# An antibody Fv at the tyrosine loop of a YcfA family protein

A tyrosine flanked by proline and serine marks a glycine-rich loop of the target, a YcfA family protein. The binder, an antibody Fv, meets this loop and the neighboring strands. All structures and binding effects described here are model predictions, not experimental findings.

Target: MPDHKIRPVSWNGLVRGLRNFGFEGPYSGGKHPFMIRDDLVLTVPNPHTKEIGVDLLMRILKQAGISREEWVLSEER

Starting Fv: VH: EVQLVESGAEVVKPGASVKMSCKASGYTYTIDVAHWIKQTPGQGLEWIGAIDIDDGDTSYTQKFKVKATLTSDKSSSTAYMQLSSLTSEDSAVYFCARRFISTTGISTYWGQGTSVTVSS VL: DIVMTQSPASLTVSLGQRATISCRASKSPSGGWTESVHWYQQRPGQPPKLLIYLAYRLDSGVPARFNGSGSGTDFTLNIHPVEEEDAATYYCQHISDTSSTFGSGTKLEIK

Backbone model:
């Protein structure tokens, strides 16, 4: 397998990646945008001017039920 | 189970102010936004504004920016709306609708409405 | 602000037939956003009740004869088959991060 290292992403990159895992959105939700898959609602903060760092990304992926490996593989295609 | 209680009916004189409340209980959420909606008898729904219960952030329709003031008390999960300088045009039912977003879904609950009658 | 144009203003449908209600947003969402459109039922003397959220998702306990669809600017609520308890006024709602707008409403009568 290629490099499994997780990297920072843009908000648009996060949104596109999450759509690959079946999430719909983003939708307006008050404080932060959210995306939804079935009944699972995921807050996806938009930093506007900077990337989403690895720490925040890993928290989002954990809430989404997406492993580091699944995410990295989805990014390689 | 979610319970949403709006404050009772008000009969007030022109020029007065009124403050109504909307208390929610029985839920777990990530986001809780209170929306306020005006309905005059036989008419449609008119959005006034909304407040995020947790941080007090508000938004209003331009028409209501002066008329209405939204506040919240996070500890009691209560949203408030004050209407000022009341006229007969303000006589209506005012609904509170709470939009709850949690990791397990999205829900919207409407209160029974607060009737305001502005009478000389 | 977004204007939601709802049609028709009223309709009469025979029991068991299909009722179709339309809403059109004055503009599409920009910046990769997805439209946040919801549908409500209001029976006389009652507060509105959520039927459909996020264009097509049924709220808990809502019968499957209610169906929401649409994207971009055009959204539709279908009721099939129509039952007597469906006599009510129906509203669409658009929610953005800064504002919200309701459609003007559609009164459904059953004959």
């Amino acid at each position: 397998m290629p490099d499994h290292k997780i990297r920072p992403v843009s908000w648009n990159g996060l949104v596109r990646g999450l759509r690959n895992f079946g999430f719909e959105g983003p939708y307006s939700g008050g404080k932060h945008p959210f995306m939804i898959r079935d009944d699972l609602v995921l807050t996806v903060p938009n930093p506007h001017t900077k990337e989403i760092g690895v720490d925040l990304l890993m928290r989002i992926l954990k809430q989404a039920g997406i492993s580091r490996e699944e995410w990295v593989l989805s990014e390689e295609r | 189970e979610v319970q949403l209680v709006e404050s009772g009916a008000e009969v007030v004189k022109p020029g007065a102010s009124v403050k109504m409340s909307c208390k929610a209980s029985g839920y777990t959420y990530t986001i809780d936004v209170a929306h306020w909606i005006k309905q005059t008898p036989g008419q449609g729904l008119e959005w006034i504004g909304a407040i995020d219960i947790d941080d007090g952030d508000t938004s209003y329709t331009q028409k209501f920016k002066v008329k209405a003031t939204l506040t919240s008390d996070k500890s009691s999960s209560t949203a408030y709306m004050q209407l000022s300088s009341l006229t007969s045009e303000d006589s209506a039912v005012y609904f509170c609708a709470r939009r709850f977003i949690s990791t397990t879904g999205i829900s919207t609950y409407w209160g029974q409405g607060t009737s305001v009658t502005v009478s000389s | 602000d977004i204007v939601m144009t709802q049609s028709p203003a009223s309709l009469t449908v025979s029991l068991g037939q299909r009722a179709t209600i339309s809403c059109r947003a004055s503009k599409s969402p920009s910046g990769g956003w997805t439209e946040s459109v919801h549908w409500y039922q209001q029976r006389p003397g009652q507060p509105p009740k959520l039927l459909i959220y996020l264009a097509y998702r049924l709220d808990s306990g809502v019968p499957a004869r209610f169906n929401g669809s649409g994207s971009g600017t055009d959204f539709t609520l279908n009721i099939h088959p129509v039952e007597e308890e469906d006599a009510a006024t129906y509203y669409c709602q658009h929610i953005s991060d800064t504002s919200s707008t309701f459609g003007s409403g559609t009164k459904l009568e059953i004959k």

Numbering runs sequentially along each chain. Binder residues are labelled VH or VL, and unlabelled residues belong to the target. Each mutant is compared with the parent sequence, the best design up to that point.

## VL R57->Y

VL R57, in CDR-L2, forms a salt bridge with E24, rests against I36 and hydrogen-bonds to the D38 backbone. The mutant's predicted engagement with the target fades sharply, and the parent stays. No reliable pose emerges. Tyrosine lacks the positive charge that probably suits this acidic patch.

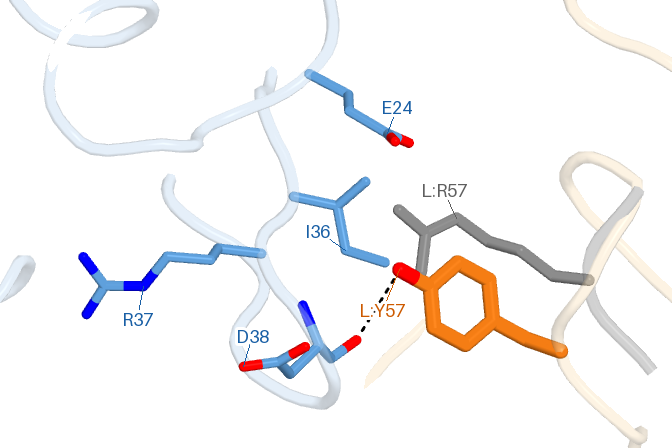
VL R57->Y beside target E24, I36 and D38, with the old side chain gray, the new one orange and target residues blue. The close-ups each come from a single predicted structure, whose polar contacts are dashed; a bond that most other predictions lack is treated as absent in the text.

## VH S102->G + VL R57->L

VH S102, in CDR-H3, only grazes V41, while VL R57 pairs with E24. Modelling places this mutant far below the parent, which is retained. Its placement is uncertain. Leucine can neither replace the salt bridge nor donate a side-chain hydrogen bond, although the glycine may share the blame.

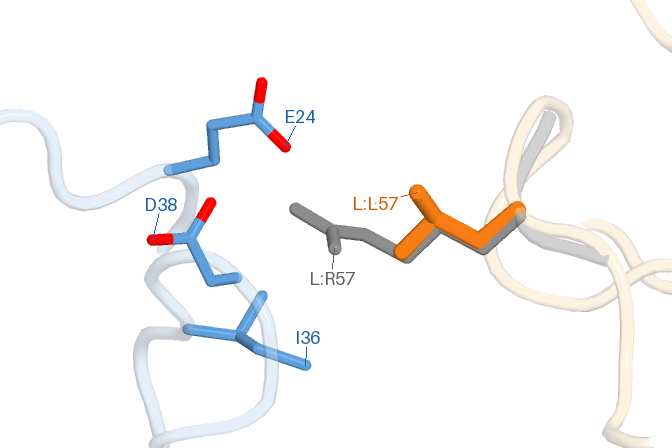
VL R57->L, laid onto the parent's pose, near target E24, I36 and D38.

## VH D52->G + VL W33->E

VH D52 brushes K31, and VL W33, in CDR-L1, lies against P26, Y27, S28 and P33. With both mutations, the Fv is predicted to bind much less tightly, so neither is kept. No dependable pose results. Glutamate is presumably a poor partner for proline and tyrosine rings, but losing an acid near K31 could also matter.

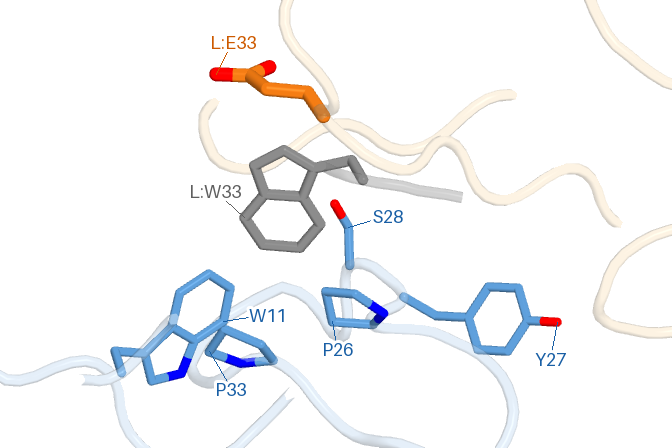
VL W33->E among target W11, P26, Y27, S28 and P33.

## VH S102->D

The serine sits at the margin of V41. Predicted engagement remains about steady, and the parent stands. Aspartate makes the same glancing contact, suggesting that this side chain contributes little.

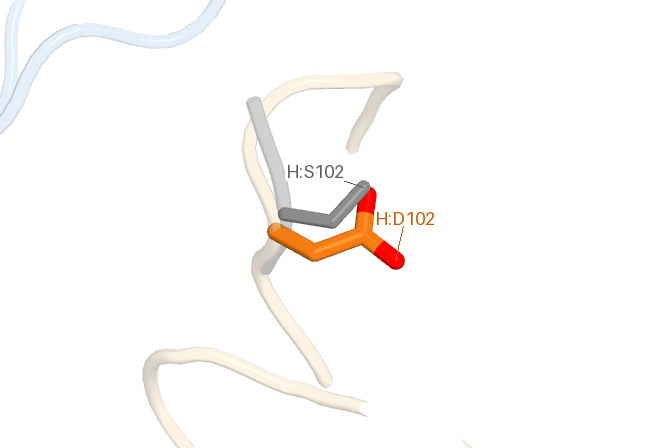
VH S102->D, with no target residue near enough to draw.

## VL W33->F + VL T34->V

VL W33 covers the loop around Y27. VL T34 touches G25 and Y27, hydrogen-bonds to the G25 backbone and pairs its own backbone with that of P26. Modelling places the mutant above the parent, and it becomes the new parent.

Phenylalanine preserves the tryptophan's contacts. Valine gives up the bond to G25 but keeps the packing and backbone pairing. A smaller ring and a less polar neighbor may fit the loop better, though their contributions cannot be separated.

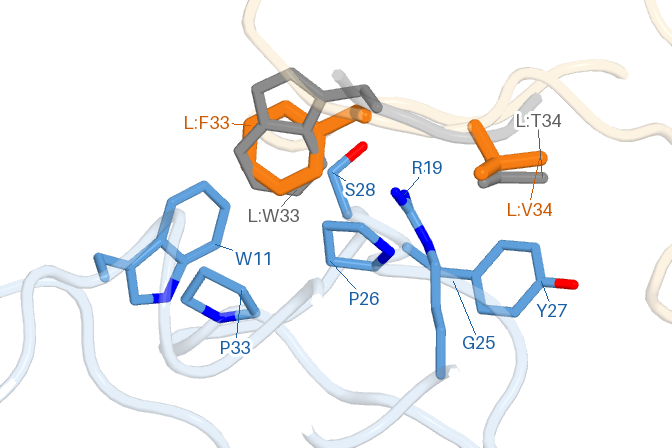
VL W33->F + VL T34->V against target W11, G25, P26, Y27 and P33.

## VH V33->I

VH V33, in CDR-H1, has no persistent contact with the target. With isoleucine, the Fv is predicted to bind more tightly, and the mutation is carried forward. The longer side chain just reaches K31. It may fill space beside the lysine, but so light a touch is an incomplete explanation.

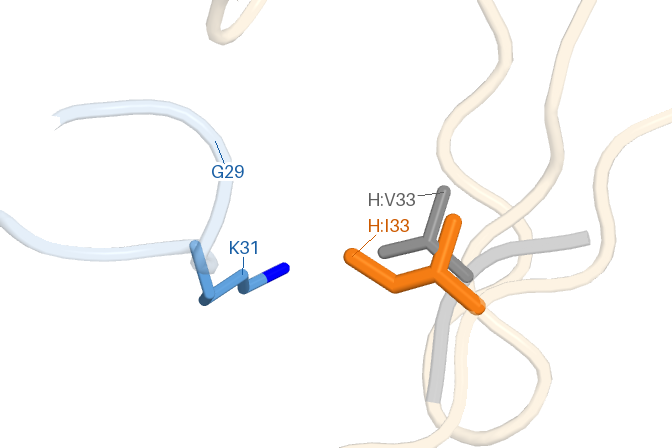
VH V33->I near target G29 and K31.

## VH T103->S

VH T103, in CDR-H3, makes a backbone-to-backbone hydrogen bond with the strand residue V41. The mutant's modelled engagement holds roughly steady, leaving the parent in place. Serine keeps the bond, so threonine's methyl group seems dispensable.

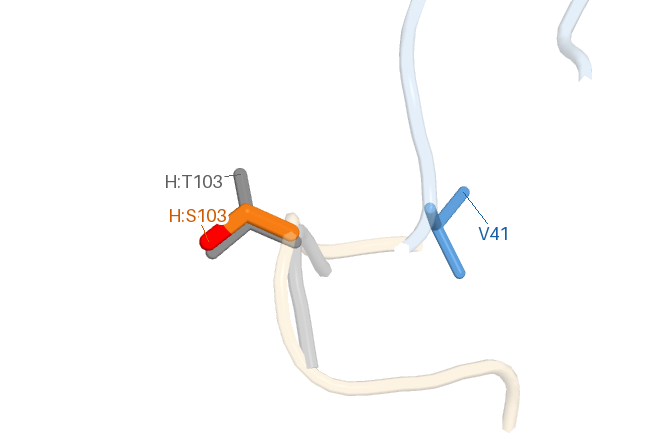
VH T103->S beside target V41.

## VH I31->D

In the current parent, VH I31 leans on K31. Modelling puts the mutant about level with the parent, and it is not adopted. Aspartate retains the contact and adds a hydrogen bond to the K31 backbone. Elsewhere, hydrogen bonds from VL G32 to R19 and from VL D97 to G29 disappear, perhaps cancelling the gain.

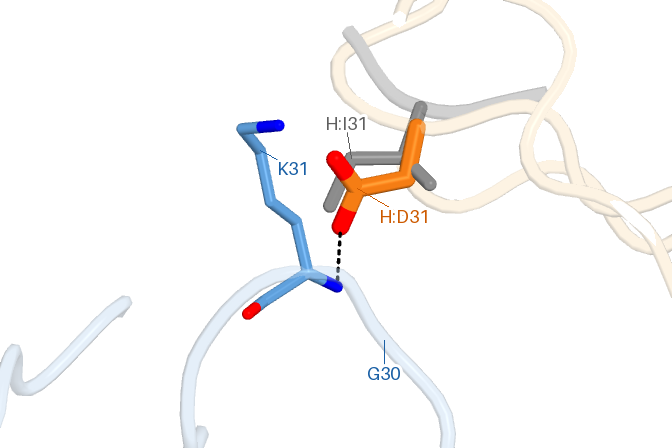
VH I31->D next to target G30 and K31.

## VH T103->W

The threonine holds V41 through its main chain. With tryptophan, the Fv is expected to bind far less tightly, and threonine stays. The model finds no convincing pose. Since serine is tolerated, the likely problem is bulk where the backbones must approach closely.

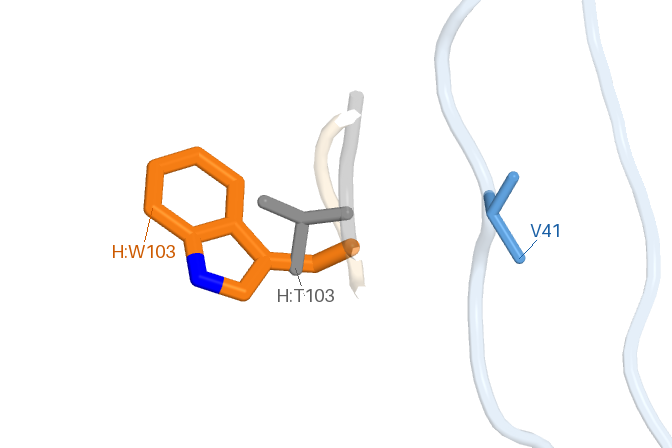
VH T103->W beside target V41.

## VL F33->N

VL F33 now contacts W11 as well as P26, Y27, S28 and P33. The mutant's predicted engagement drops steeply, and the parent is kept. Asparagine merely skims P26, and the hydrogen bonds to R19 and G29 are lost, although VH I101 gains contact with G29. A small amide probably cannot cover this ring-rich surface.

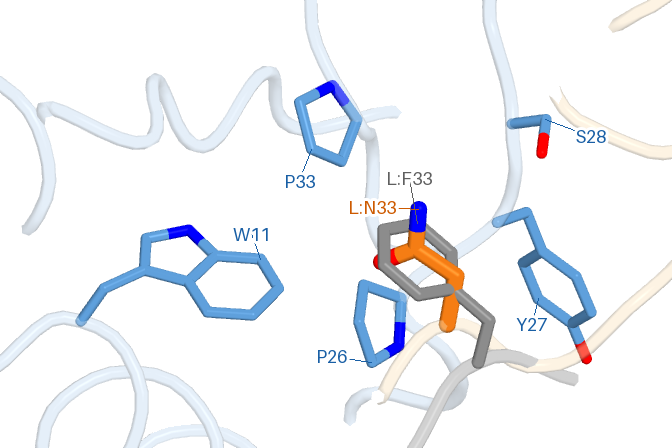
VL F33->N among target W11, P26, Y27, S28 and P33.

## VL Y56->S

VL Y56, in CDR-L2, lies against E24 and hydrogen-bonds to it. Modelling places the mutant below the parent, so tyrosine remains. Serine makes no lasting target contact. It has a hydroxyl, but apparently lacks the reach and packing surface that the ring supplies.

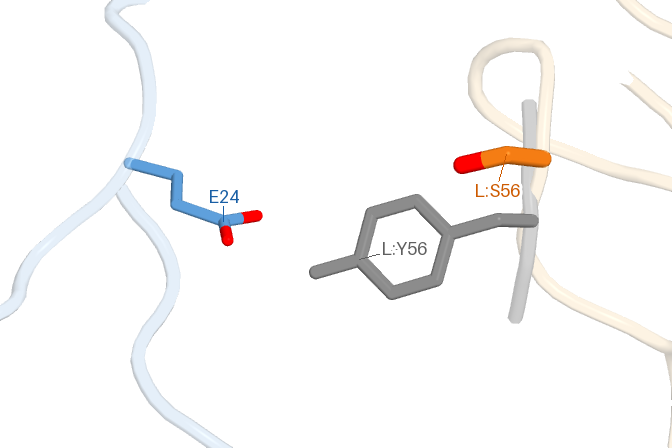
VL Y56->S near target E24.

## VL E35->M

VL E35, in CDR-L1, lightly touches Y27. With methionine, the Fv is predicted to bind more tightly, and this mutant becomes the parent. The contact with Y27 stays faint and the VL G32 bond to R19 is lost, so the contacts do not explain the gain. Removing a negative charge from a binder facing E24 and D38 is one possible benefit.

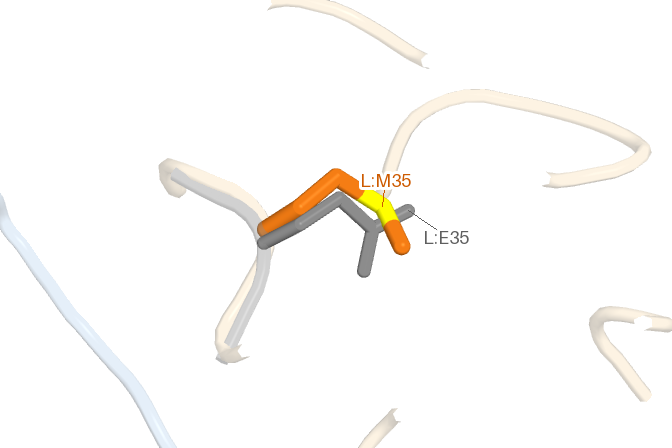
VL E35->M, with no target residue near enough to draw.

## VL F33->K

The phenylalanine spans W11, P26, Y27, S28 and P33. Computed engagement falls greatly, and the parent is retained. Of those partners, lysine keeps only P26. VL D97 trades its G29 bond and S28 packing for hydrogen bonds to S28, while VH I31 leaves K31 and VH I101 meets G29. As with asparagine, the missing flat, nonpolar face is the likely cause.

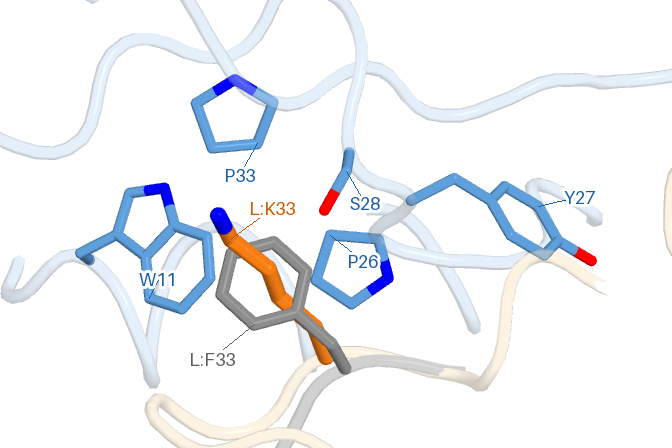
VL F33->K among target W11, P26, Y27, S28 and P33.

## VH R99->E + VH T103->S

VH R99, in CDR-H3, grazes G29 and F34, while VH T103 bonds to the V41 backbone. Modelling places the mutant about level with the parent, which stays. Serine preserves that bond, and glutamate has no sustained target contact. VL D97 swaps its hydrogen bond to G29 for packing, and VH I31 loses K31. Because the serine alone was neutral earlier, the arginine seems to add little.

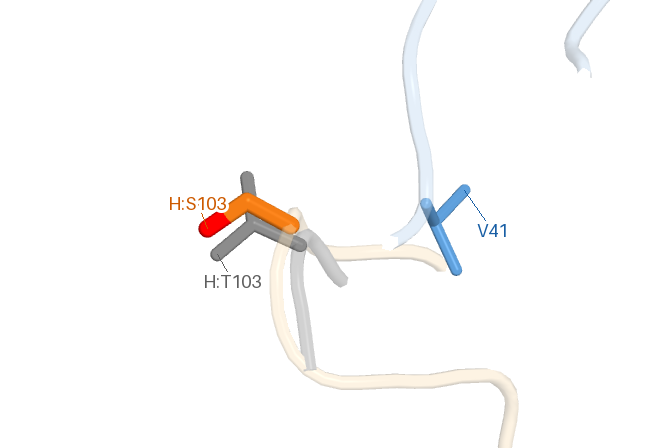
VH T103->S, one of the paired mutations, beside target V41.

## VL R57->W

The arginine links E24, I36 and the D38 backbone. With tryptophan, the Fv is predicted to bind less tightly, and the mutation is dropped. The indole rests on D38 but reproduces none of arginine's interactions, and VL Y56 stops packing against E24. Every replacement tried here removes the positive charge, which suggests that the salt bridge matters.

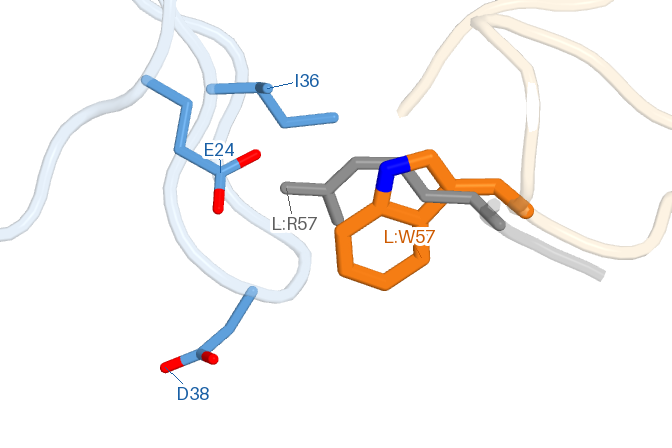
VL R57->W near target E24, I36 and D38.

## The resulting Fv

The best design carries VH V33->I + VL W33->F + VL T34->V + VL E35->M. Its predicted binding is far better than that of the starting Fv, with moderate confidence in the modelled interface.

Final Fv: VH: EVQLVESGAEVVKPGASVKMSCKASGYTYTIDIAHWIKQTPGQGLEWIGAIDIDDGDTSYTQKFKVKATLTSDKSSSTAYMQLSSLTSEDSAVYFCARRFISTTGISTYWGQGTSVTVSS VL: DIVMTQSPASLTVSLGQRATISCRASKSPSGGFVMSVHWYQQRPGQPPKLLIYLAYRLDSGVPARFNGSGSGTDFTLNIHPVEEEDAATYYCQHISDTSSTFGSGTKLEIK

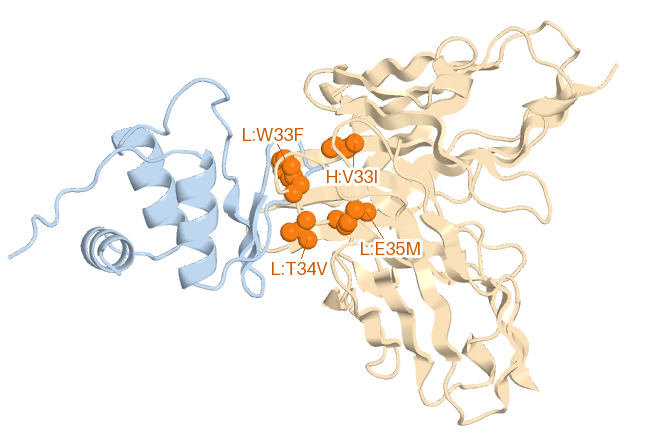
The final complex, with the target pale blue, the binder pale orange and the side chains that differ from the start as orange spheres.

## What the target asks of a binder

The predictions favor an aromatic ring at VL 33, covering W11, P26, Y27, S28 and P33, with phenylalanine there and valine at VL 34 as the best pairing tried. At E24 they favor VL R57 for its charge and VL Y56 for its long hydrogen-bonding reach. Isoleucine at VH 33 and methionine at VL 35 also help, for less evident reasons.

The V41 backbone is best met by a small residue at VH 103, either threonine or serine. In the final model, VH I106 lies on F34 and V41, VL L54 lies on Y27 and I36, and VH D52 and VH D55 form salt bridges with K31, though no mutant tests these individually. VH 31, VH 99 and VH 102 appear more permissive.

The changes to avoid, by these predictions, are polar or charged side chains at VL 33, uncharged replacements for VL R57, a short side chain at VL 56 and bulk at VH 103.